Researcher: This site on a bacterial endonuclease mixes hydrophobic side chains on helices and strands with polar groups and a charged chain end. How should a nanobody cover the greasy parts while satisfying the polar ones?

The target is: MWWVYIIEAADGSLYTGITNHLLRRWLAHCQGKGAKYLRSRPPKCLVYVELQPDRSMASKREAAIKRLTRQQKLALIQSDLTR

The starting nanobody is: QVQLVESGGGLVQAGGSLRLSCAASGRIFSIRITGWYRQAPGKQRELVAAISDSGSTEYGDFVKGRFTISRGNAKNTVYLQMNSLSVEDTAVYYCAAIARELDPVTNLPLPFKAYWGQGTQVTVSS

Predicted structure:
């Protein structure tokens, strides 16, 4: 199973990524073994998760989310609160 | 606050079976994924199995069809059925989840967090 996720870093910035191992990927980010971006900006919380059928669909969704403005990302995160 | 409690660990002979349980309690809004990790002495914590809220599952490569993760009828309970156990399966098994809790003041969902249980020992003897 493939996940699309958004992490809020300690500086308040939003990081978008994909993985097929959400818990393992989250642990790697927290240990400083994940994305380079988060090594200098420790992850604070996981603010959005979304399941996708495969890597190709997850990658397309990741790209779409990365093109959003910050306010659009915050709206996306807010809409997920019902889940 | 949200707590994960493992049970079902213990001593078992090689070739035997155990069933681990993980019960999540507290002010839970939603649980997106629950999984089992294990850690043997001197080794890093590794994925055993995980199950999403949609029922999708994943397993560590070493499982090789011997283990099955499932949701129970009880709310927020996940099981790990472990069959054909060997000495190499000896470890502390941890339940972990990605979930939203409810804010006790506002009663609104909080951001997702990772929660970890205290672990349950599984010991496989020859």
């Amino acid at each position: 199973m493939w996940w699309v996720y958004i992490i809020e870093a300690a500086d308040g910035s939003l990081y978008t990524g994909i993985t097929n191992h959400l818990l393992r990927r989250w642990l790697a980010h927290c240990q400083g073994k994940g994305a380079k971006y988060l090594r200098s900006r420790p992850p604070k919380c996981l603010v959005y998760v979304e399941l996708q059928p495969d890597r190709s669909m997850a990658s397309k969704r990741e790209a779409a989310i990365k093109r959003l403005t910050r306010q659009q990302k915050l709206a996306l995160i807010q809409s997920d609160l019902t889940r | 606050q949200v707590q994960l409690v493992e049970s079902g660990g213990g001593l078992v002979q090689a070739g035997g079976s155990l069933r681990l349980s993980c019960a999540a309690s507290g002010r839970i809004f939603s649980i997106r994924i629950t999984g089992w990790y294990r850690q043997a002495p001197g080794k890093q914590r590794e994925l055993v199995a995980a199950i999403s809220d949609s029922g999708s599952t994943e397993y560590g490569d070493f499982v090789k069809g011997r283990f099955t993760i499932s949701r129970g009828n009880a709310k927020n309970t996940v099981y790990l059925q472990m069959n054909s156990l060997s000495v190499e399966d000896t470890a502390v098994y941890y339940c972990a989840a990605i979930a939203r809790e409810l804010d006790p003041v506002t009663n609104l969902p909080l951001p997702f967090k990772a929660y970890w249980g205290q672990g349950t020992q599984v010991t496989v003897s020859s």

Modeller: Single edits let us probe that. Every structure and outcome here is a computed prediction, with no experimental check. Numbering runs sequentially along each chain, not by an antibody scheme.

Researcher: Does the nanobody edit E58N improve binding?

Modeller: No, predicted binding is neither better nor worse. In CDR2, E58 lies against target M1 and H21 and hydrogen-bonds to H21. Asparagine keeps only the M1 contact, suggesting that this bond is dispensable. The parent sequence stays.

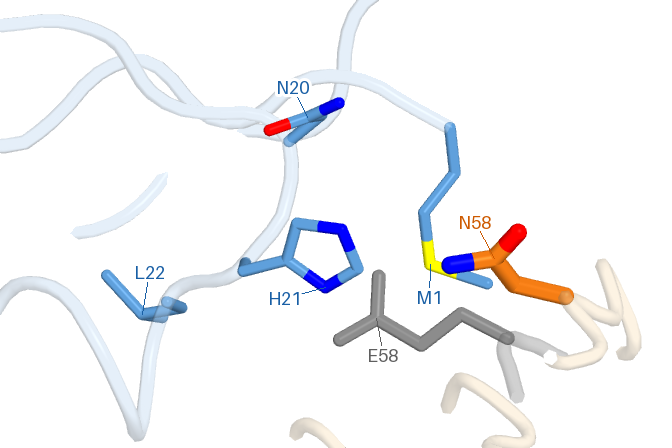
E58N near target M1, N20, H21 and L22, with the old side chain gray, the new one orange and target residues blue. The close-ups each come from a single predicted structure, whose polar contacts are dashed; only those that persist from model to model count as bonds in the text.

Researcher: Does the A114V design hold onto the target as well as before?

Modeller: Yes, about as well in the prediction. This CDR3 residue trades target W26 for L23, while binder I98 gains target L22. Exchanging one hydrophobic contact for another seems to offer little, so A114 stays.

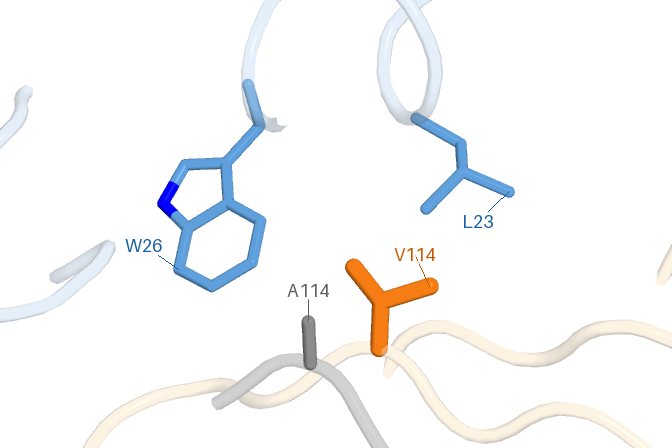
A114V beside target L23 and W26.

Researcher: Can you tell me whether S54I damages the interface?

Modeller: Binding is expected to hold. In CDR2, serine only grazes target L51, whereas isoleucine rests against it. The added nonpolar contact brings no clear benefit, and the edit is dropped.

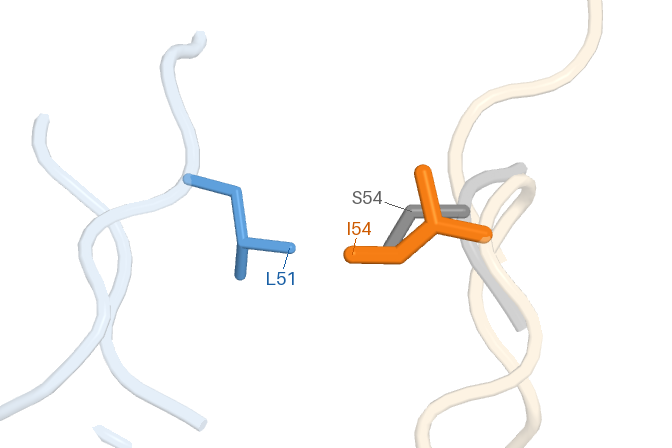
S54I with target L51.

Researcher: Does F112L gain or lose affinity compared with the parent sequence?

Modeller: It gains predicted affinity. Both residues at this CDR3 position contact target L46 and V49 and make a backbone hydrogen bond with L46. Elsewhere, binder R100 gains hydrogen bonds to the backbone of target D80 and R83, while binder A114 leaves target W26. The smaller leucine may let the loop settle better. F112L is carried forward.

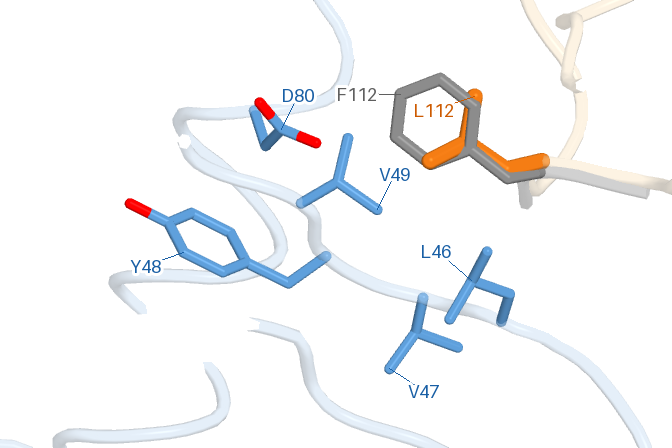
F112L with target L46, V47, Y48, V49 and D80.

Researcher: Is I33E an improvement?

Modeller: Yes, a large predicted improvement. In CDR1, isoleucine sits against target M1, W3 and L23. Glutamate instead hydrogen-bonds to W3 and the backbone of L22 and L23, and leans on L22. Those leucines begin a target helix, where free backbone NH groups and the helix dipole typically welcome a carboxylate. That plausibly outweighs the hydrogen bonds lost elsewhere, including binder L112's to target L46. I33E joins the parent sequence.

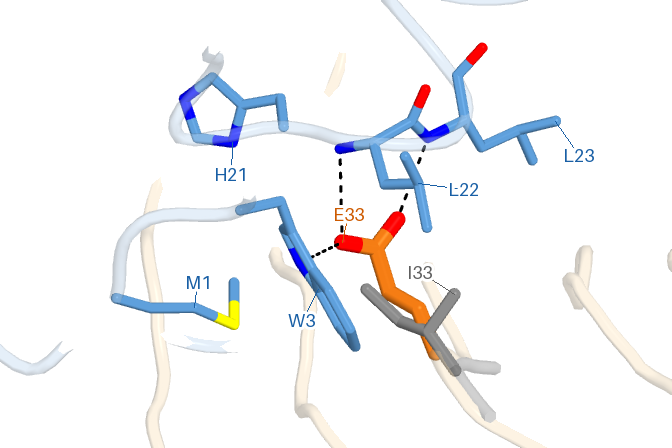
I33E among target M1, W3, H21, L22 and L23.

Researcher: With I98L, does the nanobody hold on as well?

Modeller: No, its modelled hold is far weaker. Either isomer at this CDR3 position touches target L22, L23 and L46, but with leucine, binder E33 loses its packing and backbone hydrogen bond at target L22. The shifted branch may disturb that shared site. I98 stays.

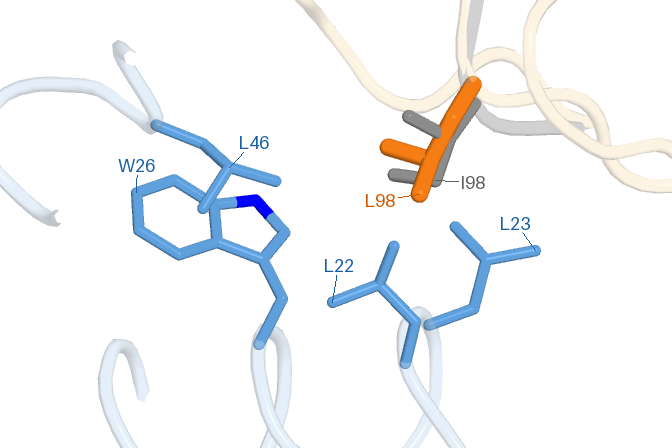
I98L with target L22, L23, W26 and L46.

Researcher: Does L112I damage the interface?

Modeller: Yes, binding is expected to suffer badly. Isoleucine keeps target L46 and V49, adds Y48 and restores the backbone bond to L46. However, binder E33 loses its hydrogen bonds to target W3 and L22, which may matter more than the local gains. L112 stays.

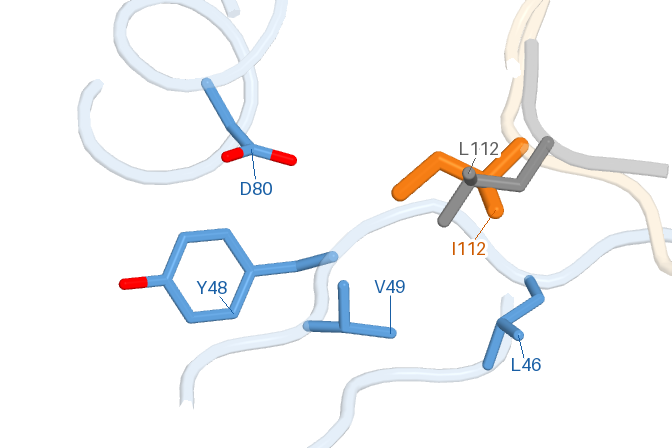
L112I near target L46, Y48, V49 and D80.

Researcher: Does affinity rise or fall with R100Y?

Modeller: Predicted affinity falls sharply. In CDR3, R100 forms a salt bridge with target D80, hydrogen-bonds to its backbone and lies against L81. Tyrosine lacks the positive charge, a plausible cause, though this design has no reliable bound structure to inspect. R100 stays.

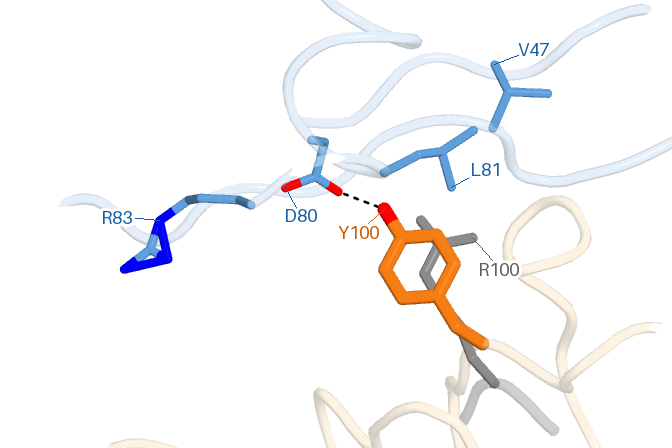
R100Y with target V47, D80, L81 and R83.

Researcher: Does R32G make for better binding?

Modeller: No, it is a large predicted regression. In CDR1, R32 lies along target W3 and V49 and pairs with D80, despite the nearby positive charge of target R83. Glycine removes both bulk and charge and may loosen the loop. Its binding geometry is too uncertain to separate those effects, and the edit is dropped.

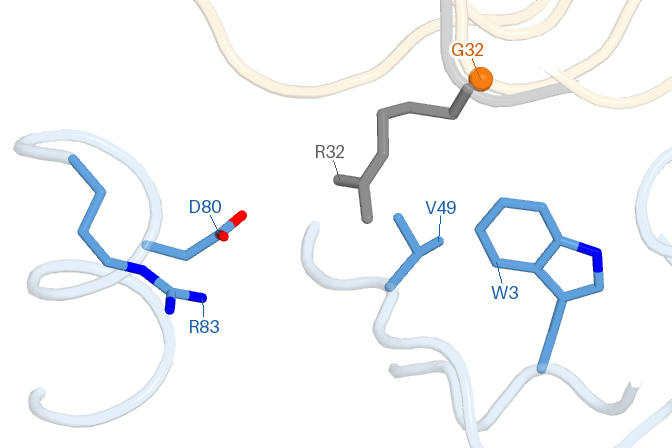
R32G with target W3, V49, D80 and R83.

Researcher: Does the E33V design keep its grip?

Modeller: No, it is predicted to hold on far less well. Valine touches target W3, but its side chain cannot hydrogen-bond to W3 or the helix backbone, which probably explains the loss. E33 stays.

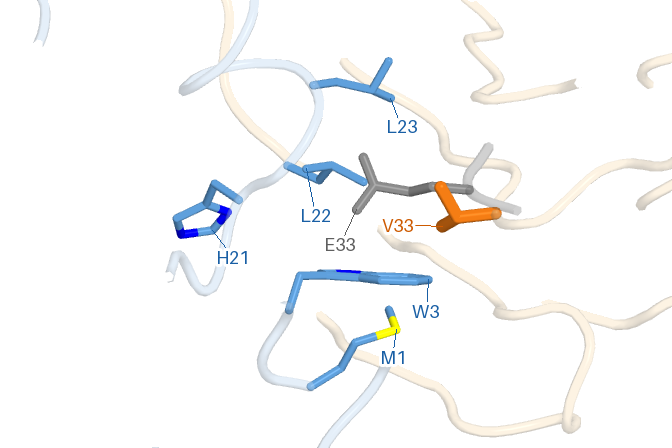
E33V among target M1, W3, H21, L22 and L23.

Researcher: Would R100H harm the interface?

Modeller: Yes, computed binding suffers greatly, and the nanobody cannot be placed with confidence. Histidine is shorter than arginine and mostly neutral, so, like tyrosine, it probably cannot replace the salt bridge to target D80. The parent sequence keeps R100.

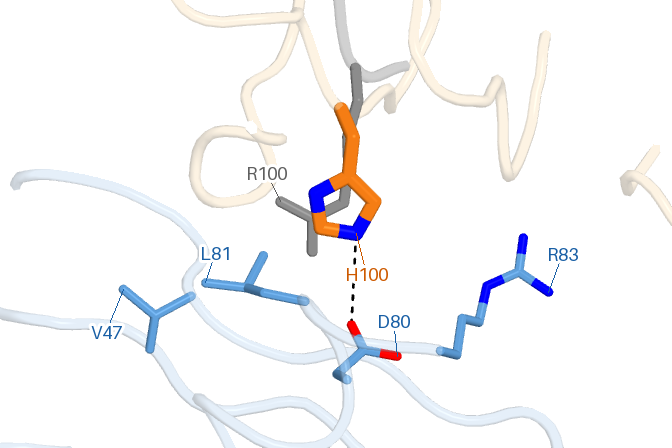
R100H with target V47, D80, L81 and R83.

Researcher: Explain whether T57W gains or loses affinity.

Modeller: It gains affinity in the prediction. Threonine and tryptophan at this CDR2 position both merely brush target M1, so the contacts do not explain the gain. T57W is carried forward.

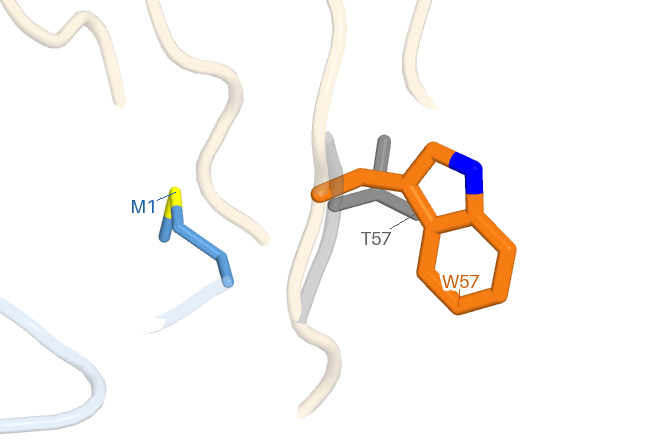
T57W with target M1.

Researcher: Does W57I improve on that?

Modeller: No, predicted binding is far worse. The faint contact with target M1 fades, binder R32 leaves target W3, and binder E33 loses its hold on target L22. Position 57 may therefore act indirectly, through how the nanobody sits. W57 stays.

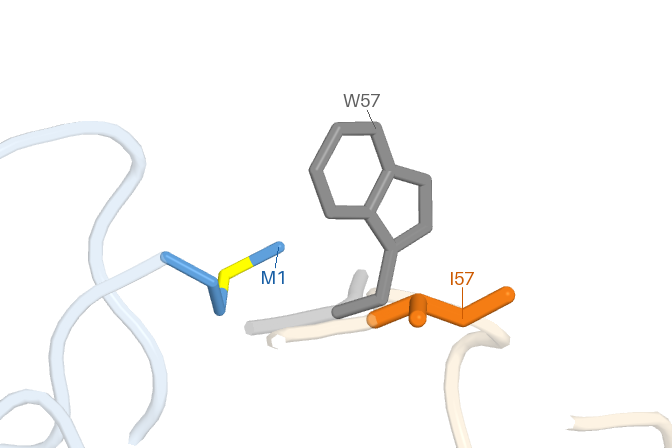
W57I with target M1.

Researcher: Does E58I hold the target as well as the parent sequence does?

Modeller: No, it is expected to hold on less well. Both side chains contact target M1 and N20, leaving the cause unclear. Since asparagine is tolerated in the starting sequence, this position may prefer a polar residue. E58 stays.

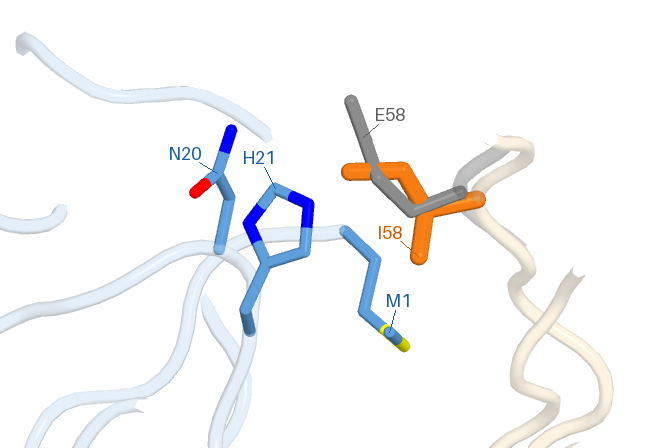
E58I near target M1, N20 and H21.

Researcher: Can you say whether E33L hurts binding?

Modeller: It does, severely, in the prediction. Leucine nestles against target W3, L22 and L23 but makes none of glutamate's hydrogen bonds. Hydrophobic neighbours apparently do not call for a hydrophobic partner when their backbone needs an acceptor. The edit is dropped.

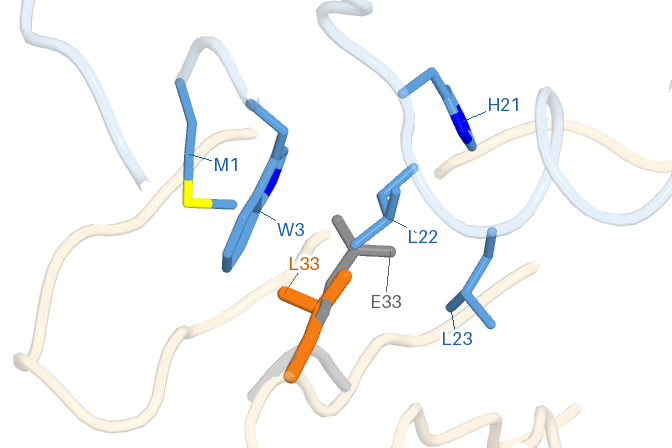
E33L among target M1, W3, H21, L22 and L23.

Researcher: Does E33I, which restores the starting residue, gain or lose affinity?

Modeller: It loses a great deal of predicted affinity. Isoleucine returns to target M1, W3 and L23 without the hydrogen bonds. Together with valine and leucine, this points to polar bonding as the source of glutamate's advantage. E33 stays.

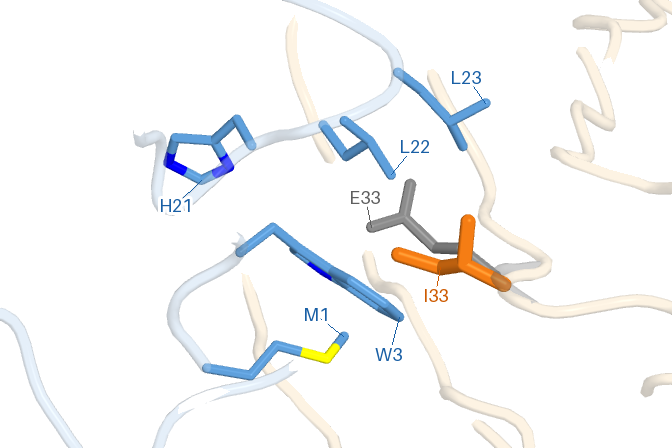
E33I among target M1, W3, H21, L22 and L23.

Researcher: Is binding improved by R32L?

Modeller: No, the modelled regression is large. Leucine still touches target R83 but loses W3, V49 and the salt bridge to D80. Binder E33 also loses its bonds to the target helix. As with glycine, arginine's reach and charge seem to be missed, so R32 stays.

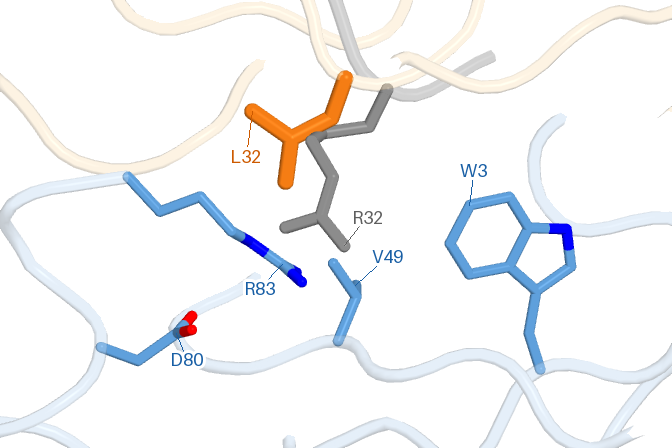
R32L with target W3, V49, D80 and R83.

Researcher: Which design is best overall?

Modeller: The one combining I33E, T57W and F112L. It has a confidently modelled interface and is predicted to bind far better than the start.

Its sequence is: QVQLVESGGGLVQAGGSLRLSCAASGRIFSIRETGWYRQAPGKQRELVAAISDSGSWEYGDFVKGRFTISRGNAKNTVYLQMNSLSVEDTAVYYCAAIARELDPVTNLPLPLKAYWGQGTQVTVSS

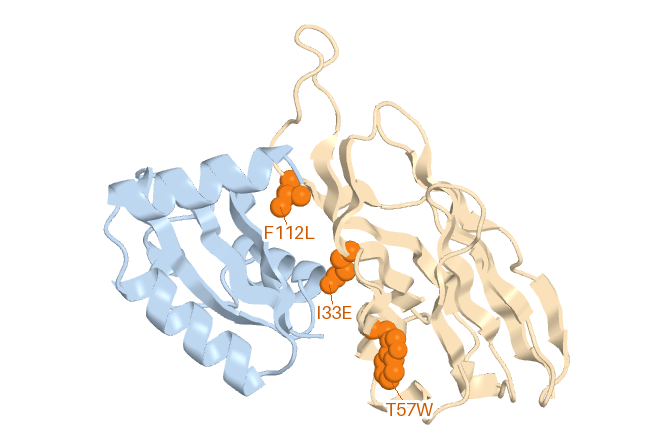
The final complex, with the target pale blue, the binder pale orange and the side chains changed by I33E, T57W and F112L as orange spheres.

Researcher: What does this target want from a binder?

Modeller: The predictions favor glutamate at binder position 33, bonding to target W3 and the backbone of L22 and L23, and arginines at 32 and 100, pairing with target D80. Around target L22, L23, L46 and V49, they favor particular hydrophobic shapes: isoleucine at binder 98 and leucine at 112. They also prefer tryptophan at 57, for unclear reasons, and perhaps a polar residue at 58.

They argue against aliphatic residues at 33, removing either arginine's charge, swapping leucine and isoleucine at 98 or 112, and isoleucine at 57 or 58. Extra hydrophobic bulk at 54 or 114 brings no clear predicted benefit.